The target was a helix-turn-helix transcriptional regulator from Acidobacteriota, or possibly one domain of it.

Target sequence: MGKLTDKEAAQIAKALGDPNRLAIYAQIARGEELYCGEICERHSISAATISHHLKVLTDLGLVTSRKEGLNVYYRSQPEKIAAYRKYLTELGGK

The binder was a 124-residue nanobody, numbered sequentially along its chain.

Starting sequence: QVQLVESGGGSVQAGGSLRLSCAASGSNSSRYFMAWFRQAPGKGREGVAVINLEPLYADAVKGRFTISQDNAKNTLYLQMNSLKPEDTAMYYCAAVKPSRAGENSGSEGDWDYWGQGTQVTVSS

In silico complex, binder last:
Amino acid sequence: MGKLTDKEAAQIAKALGDPNRLAIYAQIARGEELYCGEICERHSISAATISHHLKVLTDLGLVTSRKEGLNVYYRSQPEKIAAYRKYLTELGGK
Amino acid sequence: QVQLVESGGGSVQAGGSLRLSCAASGSNSSRYFMAWFRQAPGKGREGVAVINLEPLYADAVKGRFTISQDNAKNTLYLQMNSLKPEDTAMYYCAAVKPSRAGENSGSEGDWDYWGQGTQVTVSS
């Protein structure tokens, strides 16, 4: 995982700044791999809104999906969040 | 408590196209996961395409069928292109609340609501 640009870091910060999207990300990051029903069960917002949040997270590489026939599973990408932690740490060391 | 009504079935020659529709009505019908299943004579119902958090397709129809949804009209669609005789079946619309969705979206047992079906016949 490479070094994040200021733009990439800002995009991640903006994505995780939405409380519902952060809660979805945290659920996925704490689980090993979640199917769509598990995600929708935990949150009261609509499936369409959850789908939008997941698209934002996948477009930024924070989450990936795995398709198996008619099923989809979600997992977090630890490399991307690690790069974001490193970005923040370096801000504090300057 | 959703009612599902399929339409758009018919007879076509191999290589042809059809567009199926599934009208959903009832309380909170727009909040359901939706799917298309099919059943050929002498066979069980099999999943064809689902819209959960993203569209998914059975291997047999990938690249030929497209599932879509018009929330303003509470209507699910299945665009079927490059039809083959093996696609001949009764096609069913199905729905389930997202919180009740199981791990096996291709299993008919994981879906709570069903339409009466629309026949698709593809001749060689």

The target's site joined a helical face, including C36, C40, A47, I50, S51 and L54, to strands bearing S65, K67 and V72 to Y74, with L70 in the loop between the strands. All structures and effects described here came from computation, not experiment.

## Round 1: position 53

The first swap was L to A at position 53 in CDR2. The leucine packed against target C36, C40, A47, I50, S51, L54 and Y74, and its backbone hydrogen-bonded to S51. Predicted binding was greatly diminished. The variant could not be placed reliably, probably because a methyl group left this largely nonpolar pocket unfilled.

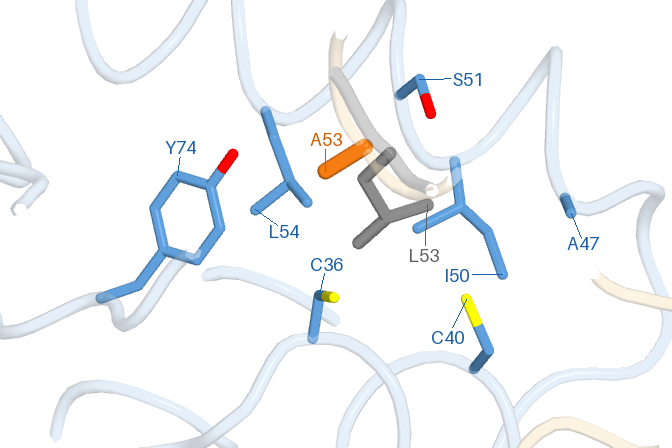
L to A at position 53, with the old side chain gray, the new one orange and target C36, C40, A47, I50, S51, L54 and Y74 blue. The close-ups each come from a single predicted structure, whose polar contacts are dashed; a bond that most other predictions lack is treated as absent in the text.

## Round 2: position 52

Next came N to S at position 52, where the CDR2 asparagine rested on target C36. By the model's reckoning, the variant was a stronger binder, and it became the working design. Serine only grazed target C36 and V72. Binder E54 gained a hydrogen bond to target S65, while binder S99 left target E41. The smaller side chain may have let CDR2 settle more favorably.

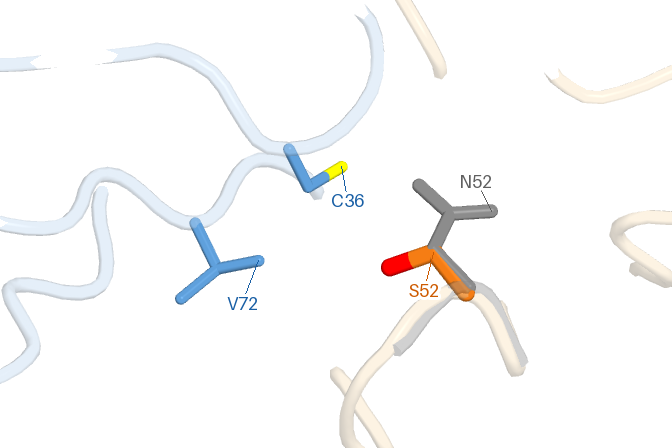
N to S at position 52, beside target C36 and V72.

## Round 3: position 28

This swap was N to S at position 28, a CDR1 residue without lasting target contact. Predicted affinity stayed about the same, and the swap was not kept. Serine also stayed clear of the target, which probably explained the indifference, although binder F33 traded target A47 for G37.

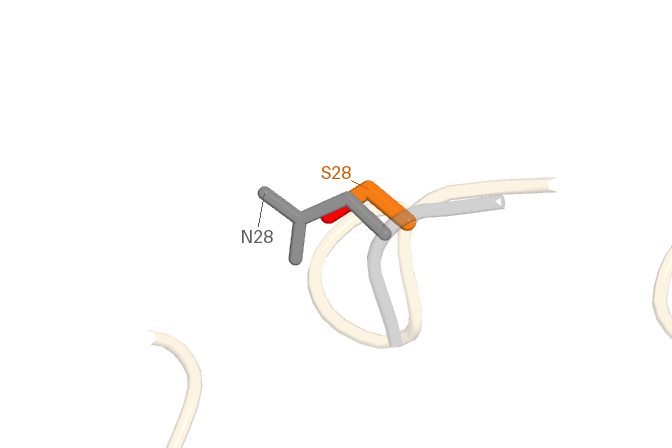
N to S at position 28, with no target residue close enough to draw.

## Round 4: position 106

In CDR3, G to M at position 106 replaced a glycine that brushed target L70. The modelled effect was a steep fall in binding, and no dependable binding arrangement emerged. The loop may have needed glycine's small size or unusual backbone freedom.

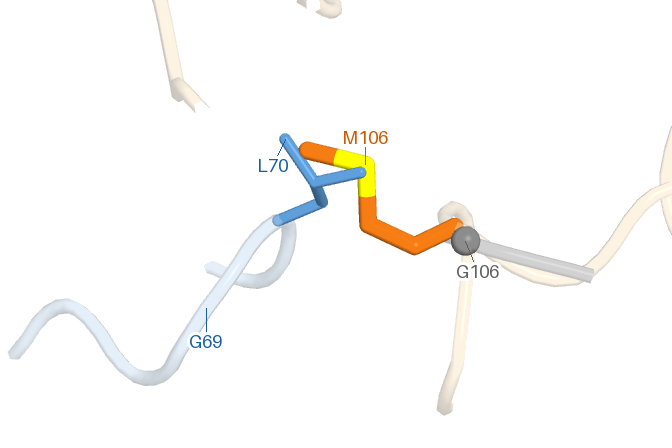
G to M at position 106, laid onto the earlier design's pose near target G69 and L70.

## Round 5: position 104

The swap N to G at position 104 removed a CDR3 side chain that lightly touched target N71. Binding was predicted to be diminished. Glycine remained marginally in contact, but binder S105 lost its packing on target L70, while binder F33 reached target G37. Extra flexibility may have loosened the loop.

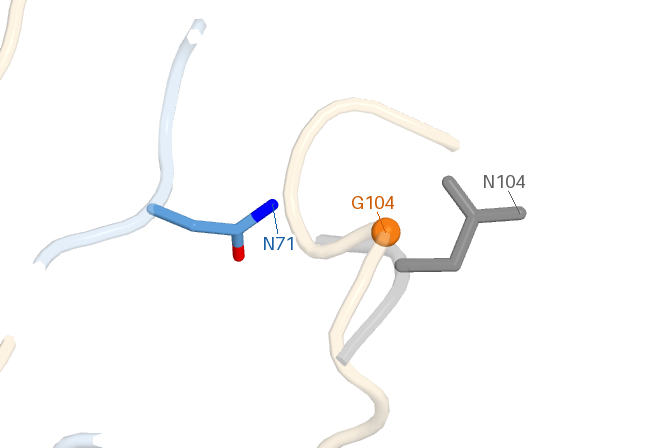
N to G at position 104, beside target N71.

## Round 6: positions 100 and 105

Two CDR3 swaps came together: R to E at position 100 and S to Q at position 105. The arginine had no stable contact, whereas the serine packed on target L70 and hydrogen-bonded to N71 through both backbone and side chain. The model judged the variant a stronger binder, and both swaps entered the working design.

E100 remained out of contact. Q105 kept the backbone bond to target N71 and hydrogen-bonded to the backbone of L70. Binder P98 and E103 gained packing on target A47 and Y73, respectively, while the E54 bond to target S65 and the E103 backbone bond to target N71 disappeared. Glutamine's reach or the altered charge could have helped, but neither swap was tested alone.

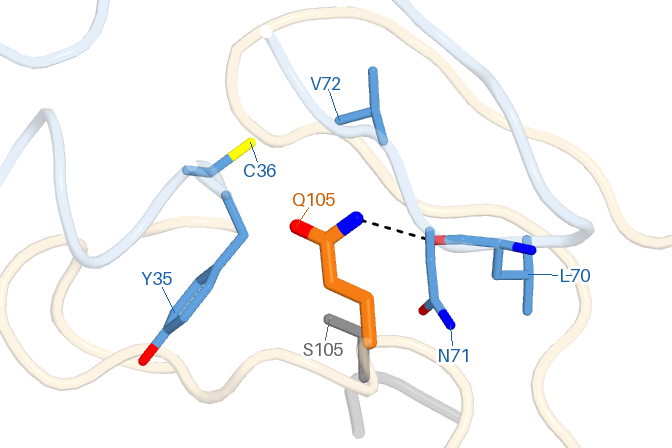
S to Q at position 105, among target Y35, C36, L70, N71 and V72.

## Round 7: position 29

The swap S to I at position 29 altered a CDR1 residue with no persistent target contact. It weakened predicted affinity. Isoleucine found no partner either, and binder Q105 lost its bond to the target L70 backbone. The contacts did not explain this distant effect.

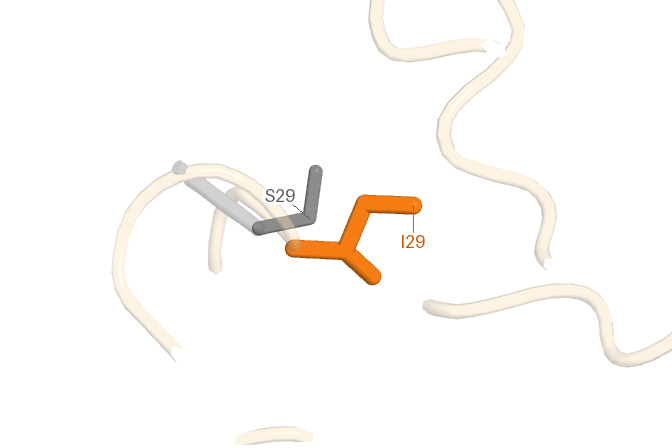
S to I at position 29, with no target residue close enough to draw.

## Round 8: positions 33 and 106

This round paired F to E at position 33 with G to E at position 106. The CDR1 phenylalanine packed on target C36 and C40, and the glycine skimmed target L70 and N71. The pair sharply reduced modelled binding and left the placement uncertain. A charge probably suited the cysteine surface poorly, but losing G106 had already been costly in round 4, so the blame could not be divided.

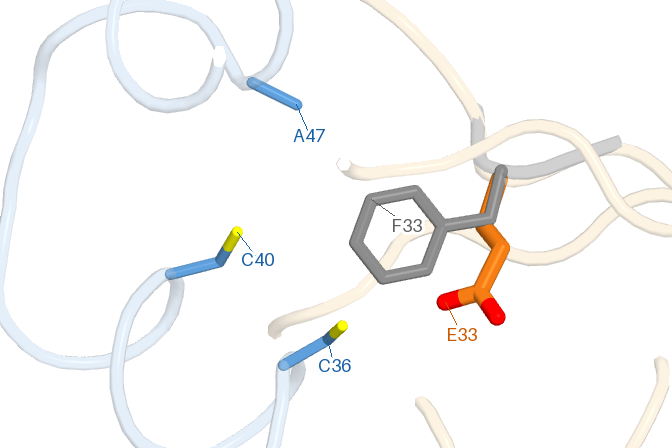
F to E at position 33, laid onto the earlier design's pose near target C36, C40 and A47.

## Round 9: positions 53 and 103

Here L to V at position 53 accompanied E to P at position 103. The leucine filled its pocket, while the CDR3 glutamate packed on target Y35 and Y73 and hydrogen-bonded to Y73. Predicted binding was much diminished, and the model found no convincing complex. Valine was shorter, and proline could neither make that bond nor bend freely, so either might have been responsible.

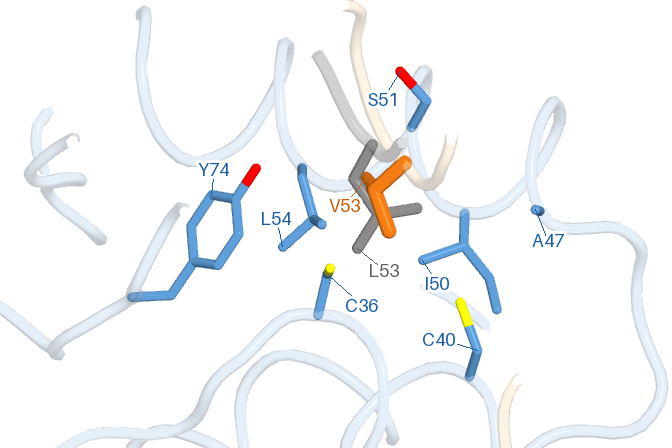
L to V at position 53, among target C36, C40, A47, I50, S51, L54 and Y74.

## Round 10: position 98

The swap P to Y at position 98 replaced a CDR3 proline lying against target C40 and A47. By the model's reckoning, the variant was a far weaker binder. Tyrosine kept both contacts, and binder R31 gained hydrogen bonds to the target backbone at C40, H43 and I45. However, binder E103 and Q105 lost their bonds to target Y73 and L70. Added bulk or lost rigidity may have displaced CDR3.

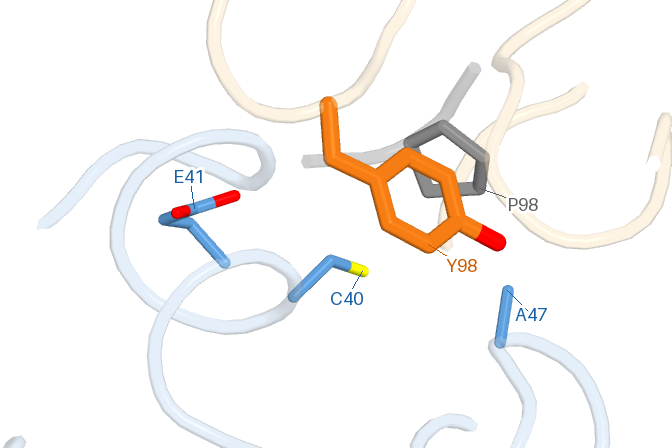
P to Y at position 98, beside target C40, E41 and A47.

## Round 11: position 55

In CDR2, P to I at position 55 changed a residue that just reached target K67. It improved predicted affinity and joined the working design. Isoleucine made equally little contact, but neighboring binder E54 regained its bond to target S65 and packed on Y74. Releasing proline's backbone constraint may have positioned the glutamate better.

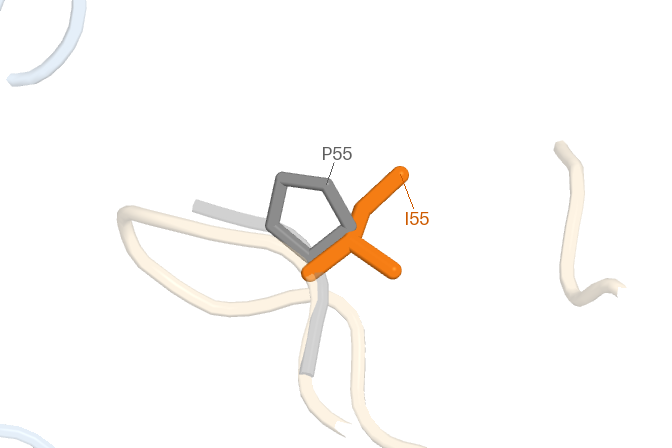
P to I at position 55, with no target residue close enough to draw.

## Round 12: position 56

The swap L to F at position 56 enlarged a CDR2 side chain packed against target K67, L70 and V72. Its computed effect was a large reduction in binding. Phenylalanine touched the same residues and binder Q105 gained packing on target L70, but binder E54 lost its bond to target S65. The rigid ring probably fitted this surface less well.

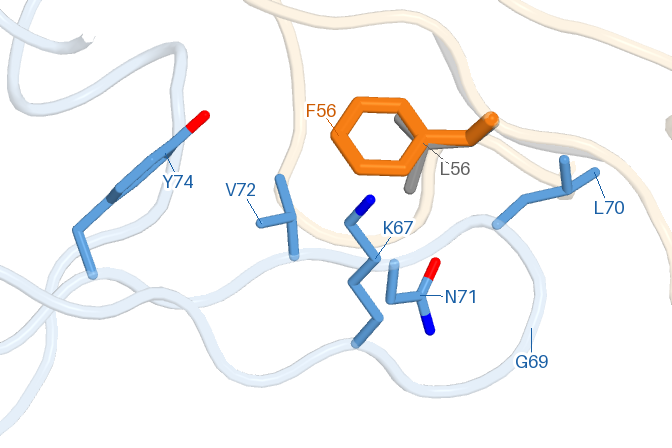
L to F at position 56, among target K67, G69, L70, N71, V72 and Y74.

## Round 13: position 102

Next was G to E at position 102, where the CDR3 glycine grazed target Y35. Binding was predicted to decline. Glutamate added no closer contact, and although binder E54 gained packing on target V72, binder Q105 lost its bond to the target L70 backbone. Glycine may have supported the loop shape needed for that bond.

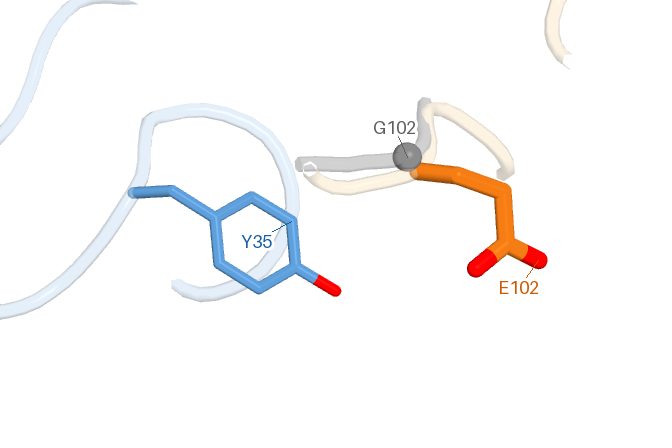
G to E at position 102, beside target Y35.

## Round 14: positions 58 and 104

This round combined A to G at position 58 in CDR2 with N to Q at position 104. The old residues lightly touched target L70 and N71, respectively. The model rated the variant about as good as the working design, and neither swap was kept. G58 still skimmed target L70, Q104 hydrogen-bonded to target N71, and binder V50 lost its packing on L70. Gain and loss may have cancelled.

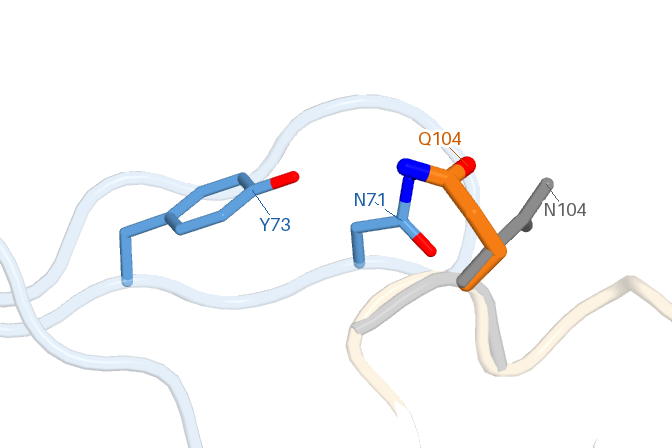
N to Q at position 104, beside target N71 and Y73.

## Round 15: position 58

The swap A to S at position 58 revisited the alanine at the edge of target L70. Predicted affinity was essentially unchanged, so alanine stayed. Serine packed on L70, but a small polar group probably gained little from a hydrocarbon neighbor.

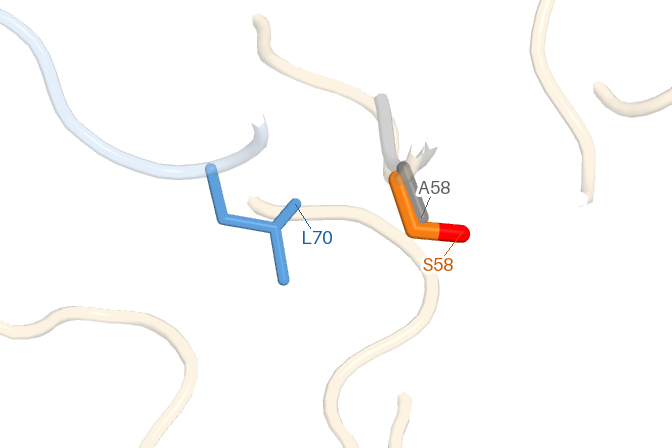
A to S at position 58, beside target L70.

## Round 16: positions 53 and 103

Here L to V at position 53 was paired with E to G at position 103. The leucine occupied its pocket, and the glutamate engaged target Y35 and Y73. Modelled binding fell steeply.

Valine retained target C36, S51, L54 and Y74 but lost C40, A47 and I50. Glycine only brushed target Y35, N71 and Y73. Binder E54, L56 and Q105 gained packing on target V72, N71 and L70, respectively, but E54 lost its bond to target S65. Both shortened side chains plausibly contributed, though their effects were not separated.

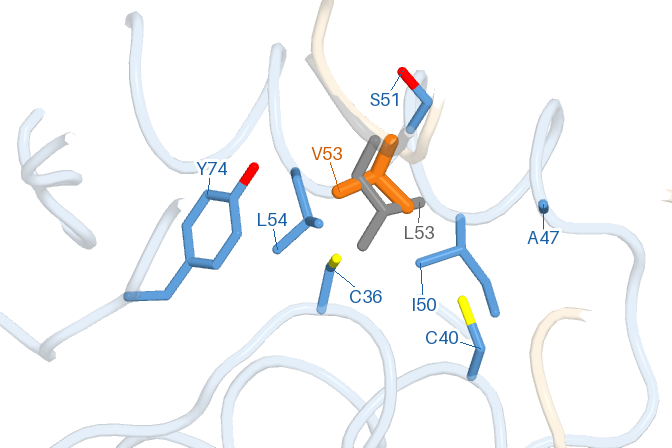
L to V at position 53, with target C36, C40, A47, I50, S51, L54 and Y74.

## What the predictions favored

The best design carried N to S at position 52, P to I at position 55, R to E at position 100 and S to Q at position 105. It was predicted to bind far better than the start, with a confidently modelled interface.

Final sequence: QVQLVESGGGSVQAGGSLRLSCAASGSNSSRYFMAWFRQAPGKGREGVAVISLEILYADAVKGRFTISQDNAKNTLYLQMNSLKPEDTAMYYCAAVKPSEAGENQGSEGDWDYWGQGTQVTVSS

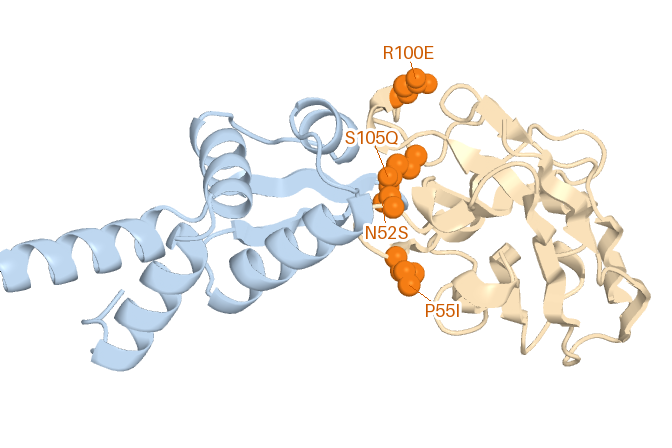
The final complex, with the target pale blue, the binder pale orange and side chains that differ from the start as orange spheres.

The predictions favored nonpolar side chains of well-matched size. Binder L53 filled the pocket between the helices and target Y74, F33 and a compact P98 covered the area around target C40, and L56 and V50 met target L70.

Polar groups surrounded this core. Binder E54 formed a salt bridge with target K67 and hydrogen bonds to S65 and Y74, apparently helped by serine at binder position 52 and isoleucine at 55. Binder E103 engaged target Y35 and Y73, and Q105 hydrogen-bonded to target L70 and N71.

The predictions argued against shortening binder L53, placing aromatic rings at 56 or 98, replacing the glycines at 102 and 106, and introducing glycine at 104 or isoleucine at 29. New contacts offered no assurance of better predicted binding, particularly when existing hydrogen bonds were lost.